Interface mutations in an antibody Fv modelled against a LysR-type helix-turn-helix protein

The antibody Fv covered a largely helical surface of an HTH LysR-type domain-containing protein from Phyllobacteriaceae, combining charged side chains with hydrophobic patches. The target sequence may represent one domain of that protein. All structures were computed, and every effect on binding was a prediction from the modelled interface rather than a measurement.

Target sequence: MDMIEAMKVAVAVARHNSFSSASRDLRLSAASVSRIVADLEADLGVRLFNRTTRQINLTDAGMEFVQKSTCLLEELDLMRSAVRERHDTPAASSTSPA

Starting Fv: VH: EVKLVESGGDLVKPGGSLKLSCAASGFSVSVYSMSWVRQTPDKRLEWVATIDVILGKIYYPDSVKGRFTISRDNAKNTLYLQIDSLKSEDTAIYFCARAIGGLAMLYWGQGTSVTVSS VL: DIVMTQSPATLSVTPGDRVSLSCRASQTVYTFLHWYQQKSHESPRLLIKFASTLLSGIPSRFSGSGSGSDFTLSINSVEPEDVGVYYCQNTLQWPVTFGGGTKLEIK

In silico complex, binder last:
Amino acid sequence: MDMIEAMKVAVAVARHNSFSSASRDLRLSAASVSRIVADLEADLGVRLFNRTTRQINLTDAGMEFVQKSTCLLEELDLMRSAVRERHDTPAASSTSPA
Amino acid sequence: EVKLVESGGDLVKPGGSLKLSCAASGFSVSVYSMSWVRQTPDKRLEWVATIDVILGKIYYPDSVKGRFTISRDNAKNTLYLQIDSLKSEDTAIYFCARAIGGLAMLYWGQGTSVTVSS
Amino acid sequence: DIVMTQSPATLSVTPGDRVSLSCRASQTVYTFLHWYQQKSHESPRLLIKFASTLLSGIPSRFSGSGSGSDFTLSINSVEPEDVGVYYCQNTLQWPVTFGGGTKLEIK
Repeated sequence: MDMIEAMKVAVAVARHNSFSSASRDLRLSAASVSRIVADLEADLGVRLFNRTTRQINLTDAGMEFVQKSTCLLEELDLMRSAVRERHDTPAASSTSPA
Repeated sequence: EVKLVESGGDLVKPGGSLKLSCAASGFSVSVYSMSWVRQTPDKRLEWVATIDVILGKIYYPDSVKGRFTISRDNAKNTLYLQIDSLKSEDTAIYFCARAIGGLAMLYWGQGTSVTVSS
Repeated sequence: DIVMTQSPATLSVTPGDRVSLSCRASQTVYTFLHWYQQKSHESPRLLIKFASTLLSGIPSRFSGSGSGSDFTLSINSVEPEDVGVYYCQNTLQWPVTFGGGTKLEIK
């Protein structure tokens, strides 16, 4: 299971309050979004979402997971961008003192 | 020291356009989610655009979708907001902000004033 | 859209008072609620993220509580420098929305 993808899917489902809207935003099928969430819940051993026909509700575990996943994904992107910036910006960032 | 400086606000007629700028220093605009938030004359705050690095997408509320375009120039370390088909309801002070925890706005610029009047 | 309703609209207090500012969401936002302070002629300043997490550099007299749809910003002992407008913000889902604000003033 791709945990980064699973975290993004969980965050998107929460932000759109809709599996179908999240699937369109992520350019994934509704079936893929549902499968990724189900696989994530099975891996964690807890439910993250309870859903109705039109809306979803986060469980207590879901709230914690989405909140922490939001922070972790931000830190991951910062790390990736920092590594790229140090090695992708030839003259401006690595000259004179180095 | 993180700093955000907005510019480009002006007096415009309905139907006009402006391009707002937000010059950033102390960080790279490419690595953080960046937002525009406006404050209307009645002091209400309204979110109007986000480049979200978490999901890698751009988002707008329905009130401005199709008329506003957020963009950034990483080489100039500058965020932009193109605002088209301006309405009197778009009169506000426009702030750019660097987000934390997804969409909470940690750092704000001083704002730039846009007035739409005939 | 999630509507954020703040009360009271204006709160007049004496320095040293303990105050509470209310924010109510039209549907649950769980803990995806943040608080801002805006002093006169300044930009908003993030005080509290995720309902109760105080930002670095914010005085400990500020605290936040609540989950779901009812939230409170508390100031243990108001100081004259706390004058301003306080906003809550939903970030659970699009569109992200702000409350109408509570103006805190000193008598």

Numbering runs sequentially along each chain, without an antibody numbering scheme. Binder residues are marked VH or VL, and unmarked residues belong to the target. Each variant was compared with the parent sequence, the best design up to that point.

In the starting model, CDR-H1 lay against Leu78 and Ser81, and CDR-H2 spanned Lys8, Ala12, Arg15, Asp25 and the helix bearing Thr70 to Glu74. CDR-H3 reached Arg15 and Glu74, while VL covered Arg15 and a patch running from Asn57 to Gln67.

The predicted outcome of VH V53R for engagement of the target was an improvement. In CDR-H2, VH Val53 had only grazed Asp77, whereas the longer, positively charged arginine formed a salt bridge with it. Pairing this carboxylate probably accounted for the gain, and the variant became the parent sequence.

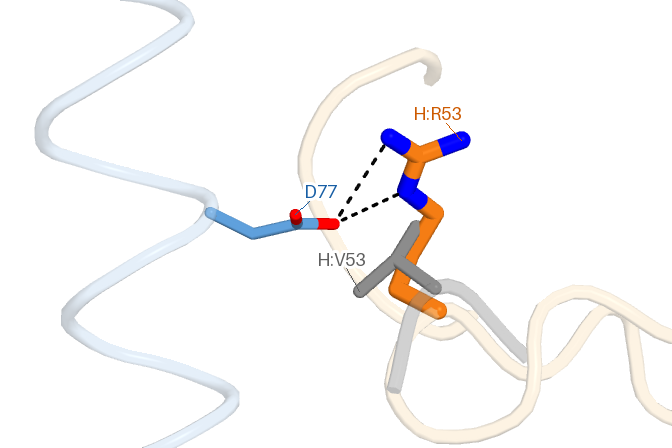
VH V53R is shown with target Asp77, with the old side chain in gray, the new one in orange and the target residue in blue. Dashes in these pictures mark polar contacts in a single prediction; only those that persist from model to model count as bonds in the text.

The VH G102L/VL L92Y variant was expected to bind much less avidly than the parent sequence. VH Gly102 in CDR-H3 had lightly touched Thr70, and leucine packed against both Thr70 and Arg15. VL Tyr92 in CDR-L3, like the leucine it replaced, only brushed Ala14, Arg15 and Leu58. Meanwhile, VH Leu103 and VL Gln93 lost their packing on Arg15, and VH Leu55 left Lys8. Added bulk may have crowded the area around Arg15, although neither mutation could be blamed alone.

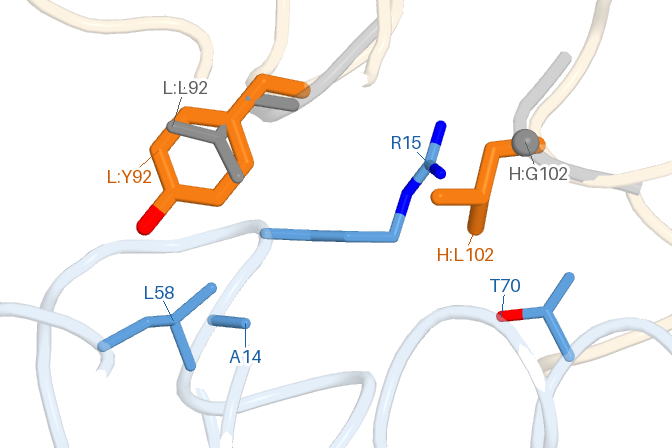
VL L92Y and VH G102L are shown with target Ala14, Arg15, Leu58 and Thr70.

VL Y30W/W94E was predicted to weaken binding. VL Tyr30 in CDR-L1 had packed on Leu58 and Met63 and hydrogen-bonded to the Leu58 backbone. Tryptophan, which lacks the hydroxyl, lost that bond and lay against Met63, Glu64 and Gln67. In CDR-L3, VL Trp94 had packed on Arg15 and shared a backbone hydrogen bond with it, but glutamate scarcely reached Arg15 despite its complementary charge. Either loss could have contributed.

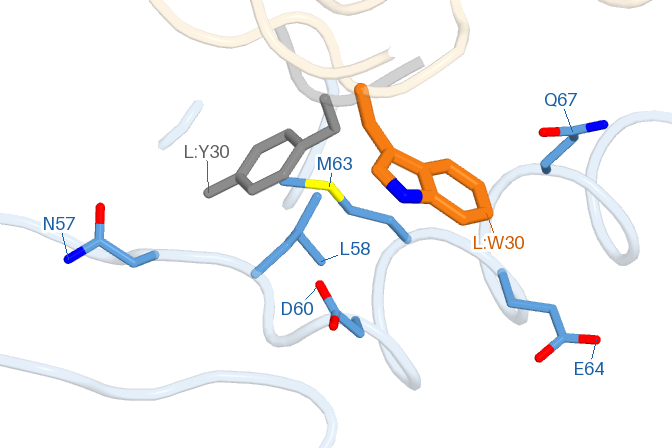
VL Y30W is shown with target Asn57, Leu58, Asp60, Met63, Glu64 and Gln67.

VH L55I/Y59W made predicted binding much weaker. Both positions lie in CDR-H2. VH Leu55 had packed on Lys8 and Ala12, while the β-branched isoleucine kept only Ala12. VH Tyr59 had packed on Asp25 and hydrogen-bonded to it, whereas tryptophan lay against His16 instead. VL Trp94 also lost its packing on Arg15. New contacts elsewhere, including a salt bridge from VH Lys57 to Asp25, apparently did not compensate.

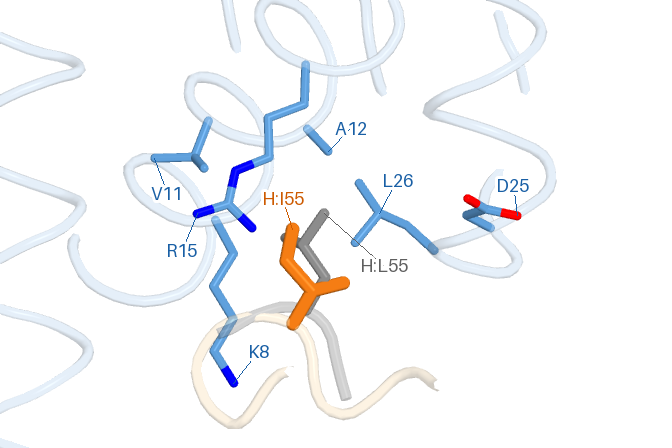
VH L55I is shown with target Lys8, Val11, Ala12, Arg15, Asp25 and Leu26.

For VH I54H, the computed outcome was essentially no change. VH Ile54 in CDR-H2 had packed on Thr70 and Leu73, while the polar histidine lay against Asp77 and hydrogen-bonded to it. The Fv shifted, losing the salt bridge from VH Asp52 to Arg15 and the packing of VH Leu55, but gaining contacts with Asp25, Cys71 and Glu74. These exchanges seemed to balance, and the parent sequence was retained.

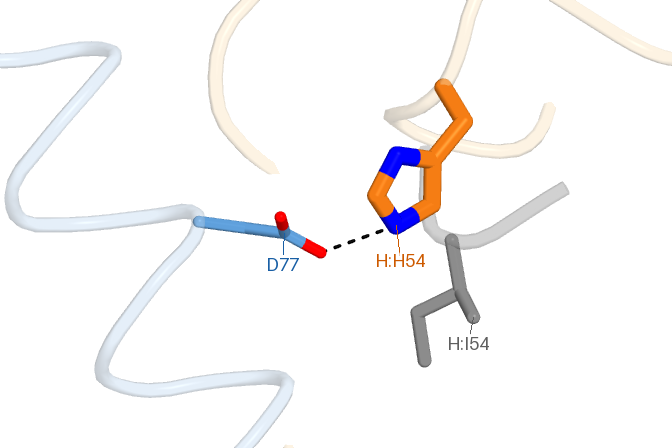
VH I54H is shown with target Asp77, with the earlier binder superimposed on the new pose.

The VH Y59F/VL F32L variant was predicted to bind far less avidly than the parent sequence. VH Phe59 still packed on Asp25 but had no hydroxyl with which to hydrogen-bond to it. In CDR-L1, VL Phe32 had covered Val66 and Gln67, whereas the smaller leucine reached only Gln67, and the adjacent VL Thr31 lost its packing on Met63. The penalty could have come from the missing hydrogen bond, the reduced hydrophobic coverage or both.

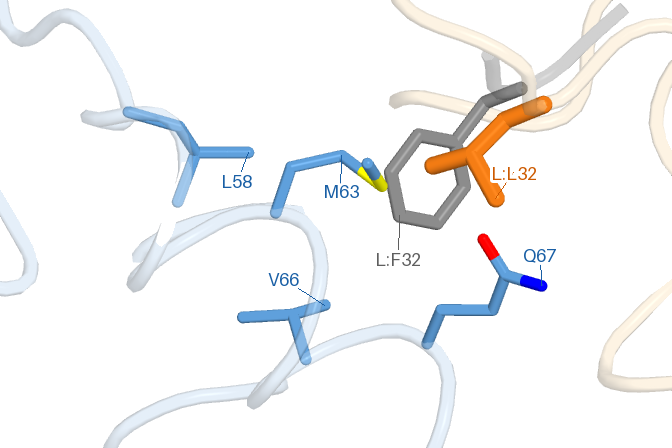
VL F32L is shown with target Leu58, Met63, Val66 and Gln67.

VH D52T left modelled binding about unchanged. VH Asp52 in CDR-H2 had formed a salt bridge with Arg15, and the neutral threonine made no persistent contact. The Fv shifted, giving up packing on Lys8 and Leu73 while VH Arg53 gained Glu74, VL Tyr30 gained Asn57 and VL Phe32 gained Thr70. The salt bridge thus appeared dispensable when other contacts could rearrange. The mutation was not carried forward.

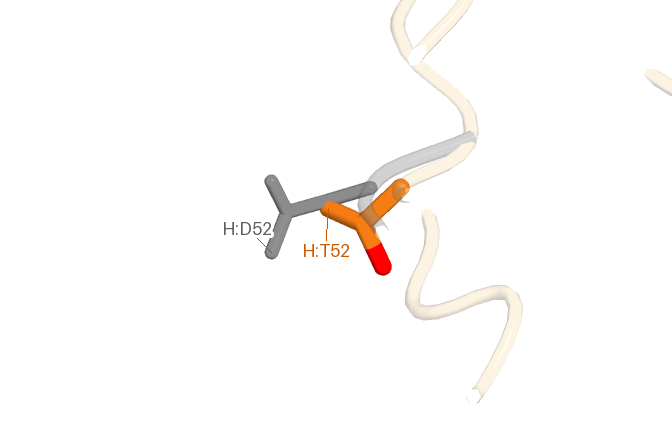
VH D52T is shown with the earlier binder superimposed on the new pose, and no target residue is near enough to be drawn.

VH L55N made predicted binding weaker. The leucine had packed on Lys8 and Ala12, but the smaller, polar asparagine held no lasting contact. The Fv shifted, breaking the bridge from VH Asp52 to Arg15 and the packing of VH Ile54 on Thr70 and Leu73, while gaining contacts with Asp25, Cys71 and Asp77. Leucine probably suited the nonpolar surface of Ala12 and the Lys8 stalk better. However, similar losses had been tolerated with VH I54H, so the contacts explained the result only in part.

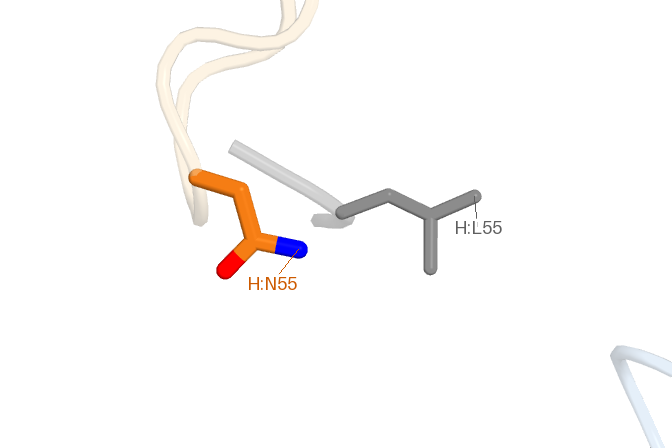
VH L55N is shown with the earlier binder superimposed on the new pose, with no target residue close enough to appear.

The computed outcome of VH Y32R was no appreciable change, and the parent sequence was kept. In CDR-H1, both tyrosine and arginine packed on Leu78. The aliphatic part of arginine presumably stood in for the ring, while its charge formed no salt bridge.

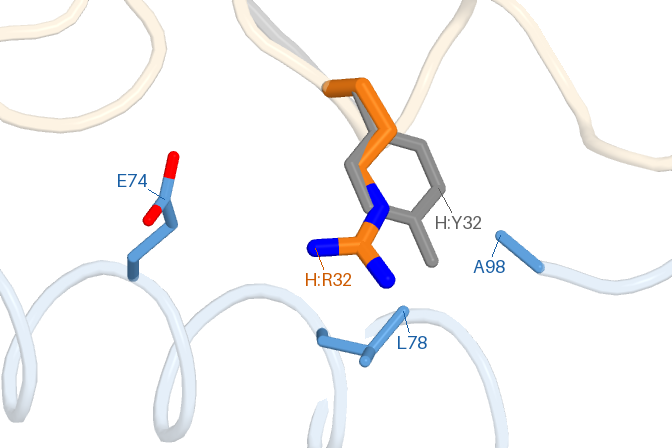
VH Y32R is shown with target Glu74, Leu78 and Ala98.

The VH Y59W/VL F32L variant was expected to bind much less avidly than the parent sequence. The original residues had engaged Asp25 (VH Tyr59) and Val66 and Gln67 (VL Phe32). The variant could not be placed reliably on the target, so no new contacts could be assigned. Both mutations had already appeared in unfavorable pairs, which suggested that these aromatics mattered without isolating either one.

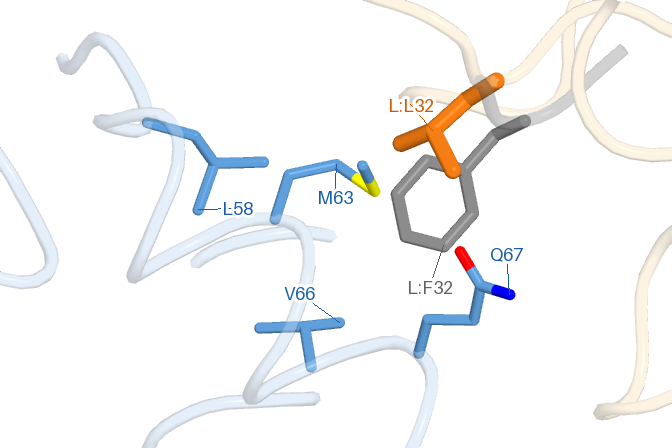
VL F32L is shown alongside target Leu58, Met63, Val66 and Gln67.

VH D52L/I54F was predicted to weaken binding greatly. It replaced the aspartate paired with Arg15 and the isoleucine resting on Thr70 and Leu73 with larger hydrophobic residues. The modelled placement was too uncertain to interpret. Because each position had tolerated a polar substitution, excess bulk or hydrophobicity in CDR-H2 was a more plausible cause than loss of the salt bridge alone.

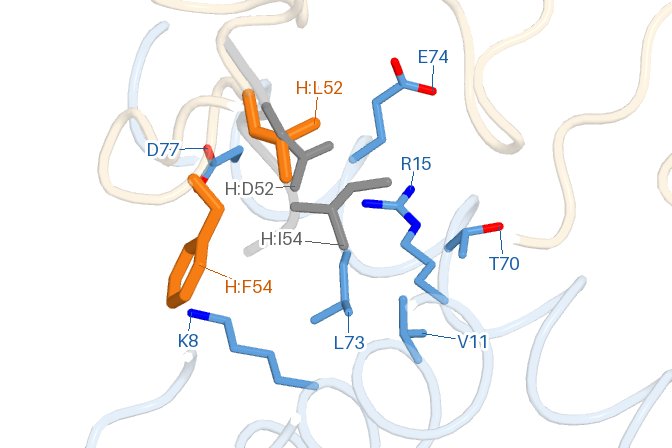
VH I54F and D52L are shown with the variant superimposed on the earlier pose, beside target Lys8, Val11, Arg15, Thr70, Leu73, Glu74 and Asp77.

VH R53K made little difference to predicted binding. Lysine preserved the salt bridge with Asp77, and VH Ser28 gained a hydrogen bond to Glu85. A long, positively charged side chain therefore seemed to be the useful feature at this position. Arginine remained in the parent sequence.

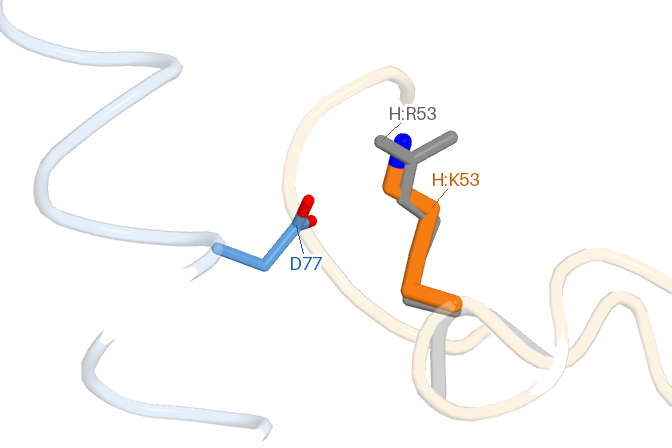
VH R53K is shown with target Asp77.

The predicted outcome of VH K57G/I100R was an improvement. VH Lys57 in CDR-H2 had packed on Asp25 and hydrogen-bonded to its backbone, and glycine gave up both contacts. In CDR-H3, VH Ile100 had only skimmed Glu74, whereas arginine formed salt bridges with Glu74 and Glu75. The backbone of VH Gly102 also gained a hydrogen bond to Glu74, while VH Val31 left Leu78. Charge pairing with the acidic helix was a plausible explanation, but the mutations were not examined separately. Both entered the parent sequence.

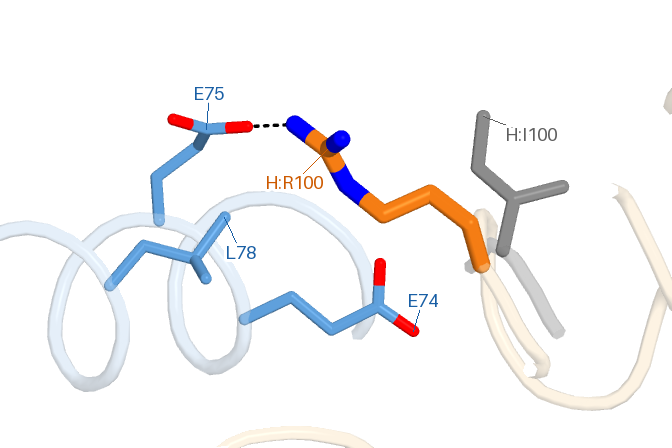
VH I100R is shown with target Glu74, Glu75 and Leu78.

The VH V31T variant was expected to bind about as well as the parent sequence and was not adopted. Valine and threonine have similar shapes, and each packed on Ser81 from CDR-H1. The added hydroxyl made no hydrogen bond to the target.

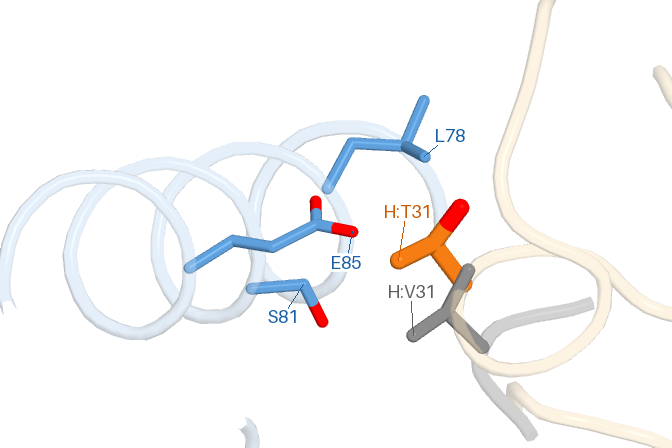
VH V31T is shown with target Leu78, Ser81 and Glu85.

VH A99N strengthened predicted binding and was carried forward. VH Ala99 in CDR-H3 had made no consistent contact, and asparagine came only marginally within reach of Glu74. So slight a contact did not explain the gain. An effect on the conformation of the loop was possible but unconfirmed.

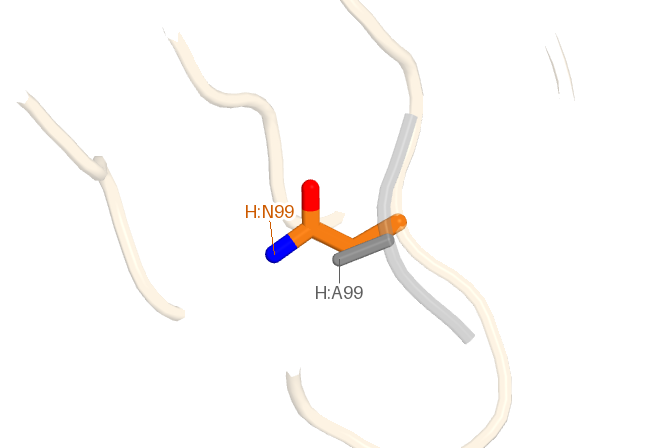
VH A99N is shown, with no target residue near enough to be drawn.

VH D52E/N99T made predicted binding much weaker. VH Glu52 retained the salt bridge with Arg15, VH Thr99 lost the faint contact with Glu74, and VH Leu55 no longer packed on Val11. These small differences did not account for the size of the loss. The longer acid may have strained CDR-H2, or the β-branched threonine may have disturbed CDR-H3.

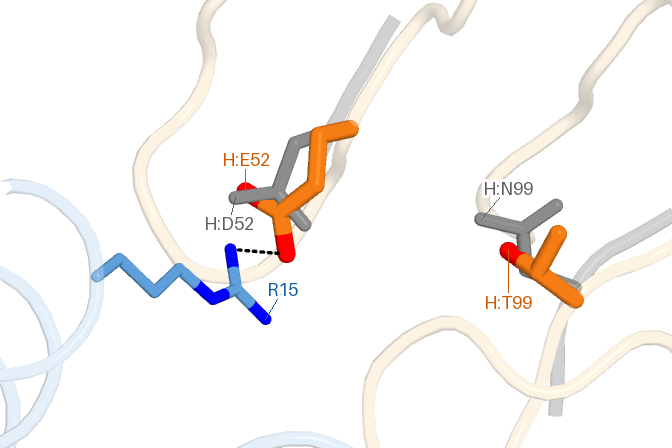
VH D52E and N99T are shown with target Arg15.

The best design overall carried VH V53R/K57G/A99N/I100R with VL unchanged, and was predicted to bind far better than the starting Fv. In its confidently modelled interface, VH Arg53 paired with Asp77 and VH Arg100 with Glu75, while the backbones of VH Gly101 and Gly102 hydrogen-bonded to Glu74.

Final Fv: VH: EVKLVESGGDLVKPGGSLKLSCAASGFSVSVYSMSWVRQTPDKRLEWVATIDRILGGIYYPDSVKGRFTISRDNAKNTLYLQIDSLKSEDTAIYFCARNRGGLAMLYWGQGTSVTVSS VL: DIVMTQSPATLSVTPGDRVSLSCRASQTVYTFLHWYQQKSHESPRLLIKFASTLLSGIPSRFSGSGSGSDFTLSINSVEPEDVGVYYCQNTLQWPVTFGGGTKLEIK

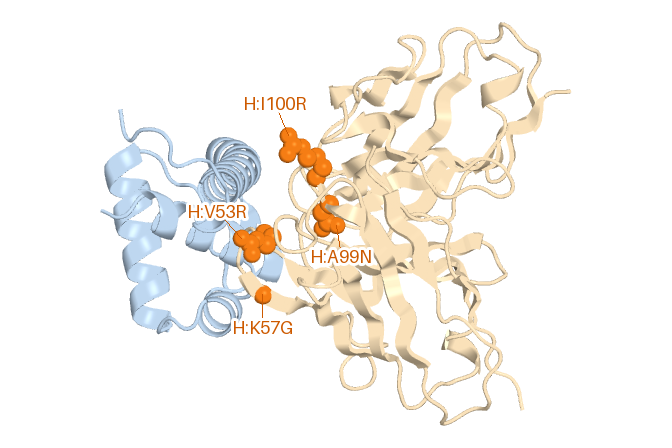
The final complex is shown with the target in pale blue, the binder in pale orange and side chains that differ from the start as orange spheres.

The predictions favored a binder that met the target's acidic helix with long, positive side chains: arginine or lysine at VH 53 for Asp77, and arginine at VH 100 for Glu74 and Glu75, the latter seen only together with VH Gly57. They also favored asparagine at VH 99, for unclear reasons, and leucine at VH 55 against Lys8, Val11 and Ala12. Evidence from paired mutations supported keeping VH Tyr59 on Asp25, VL Tyr30 on Leu58 and Met63, VL Phe32 on Val66 and Gln67, VL Trp94 on Arg15, and a compact glycine at VH 102. VH positions 31, 32, 52 and 54 each tolerated a substitution without benefit. The changes to avoid, on these predictions, were asparagine at VH 55 and combinations that added bulk around Arg15 or replaced the aromatics contacting Arg15, Asp25 and the Leu58 to Gln67 patch.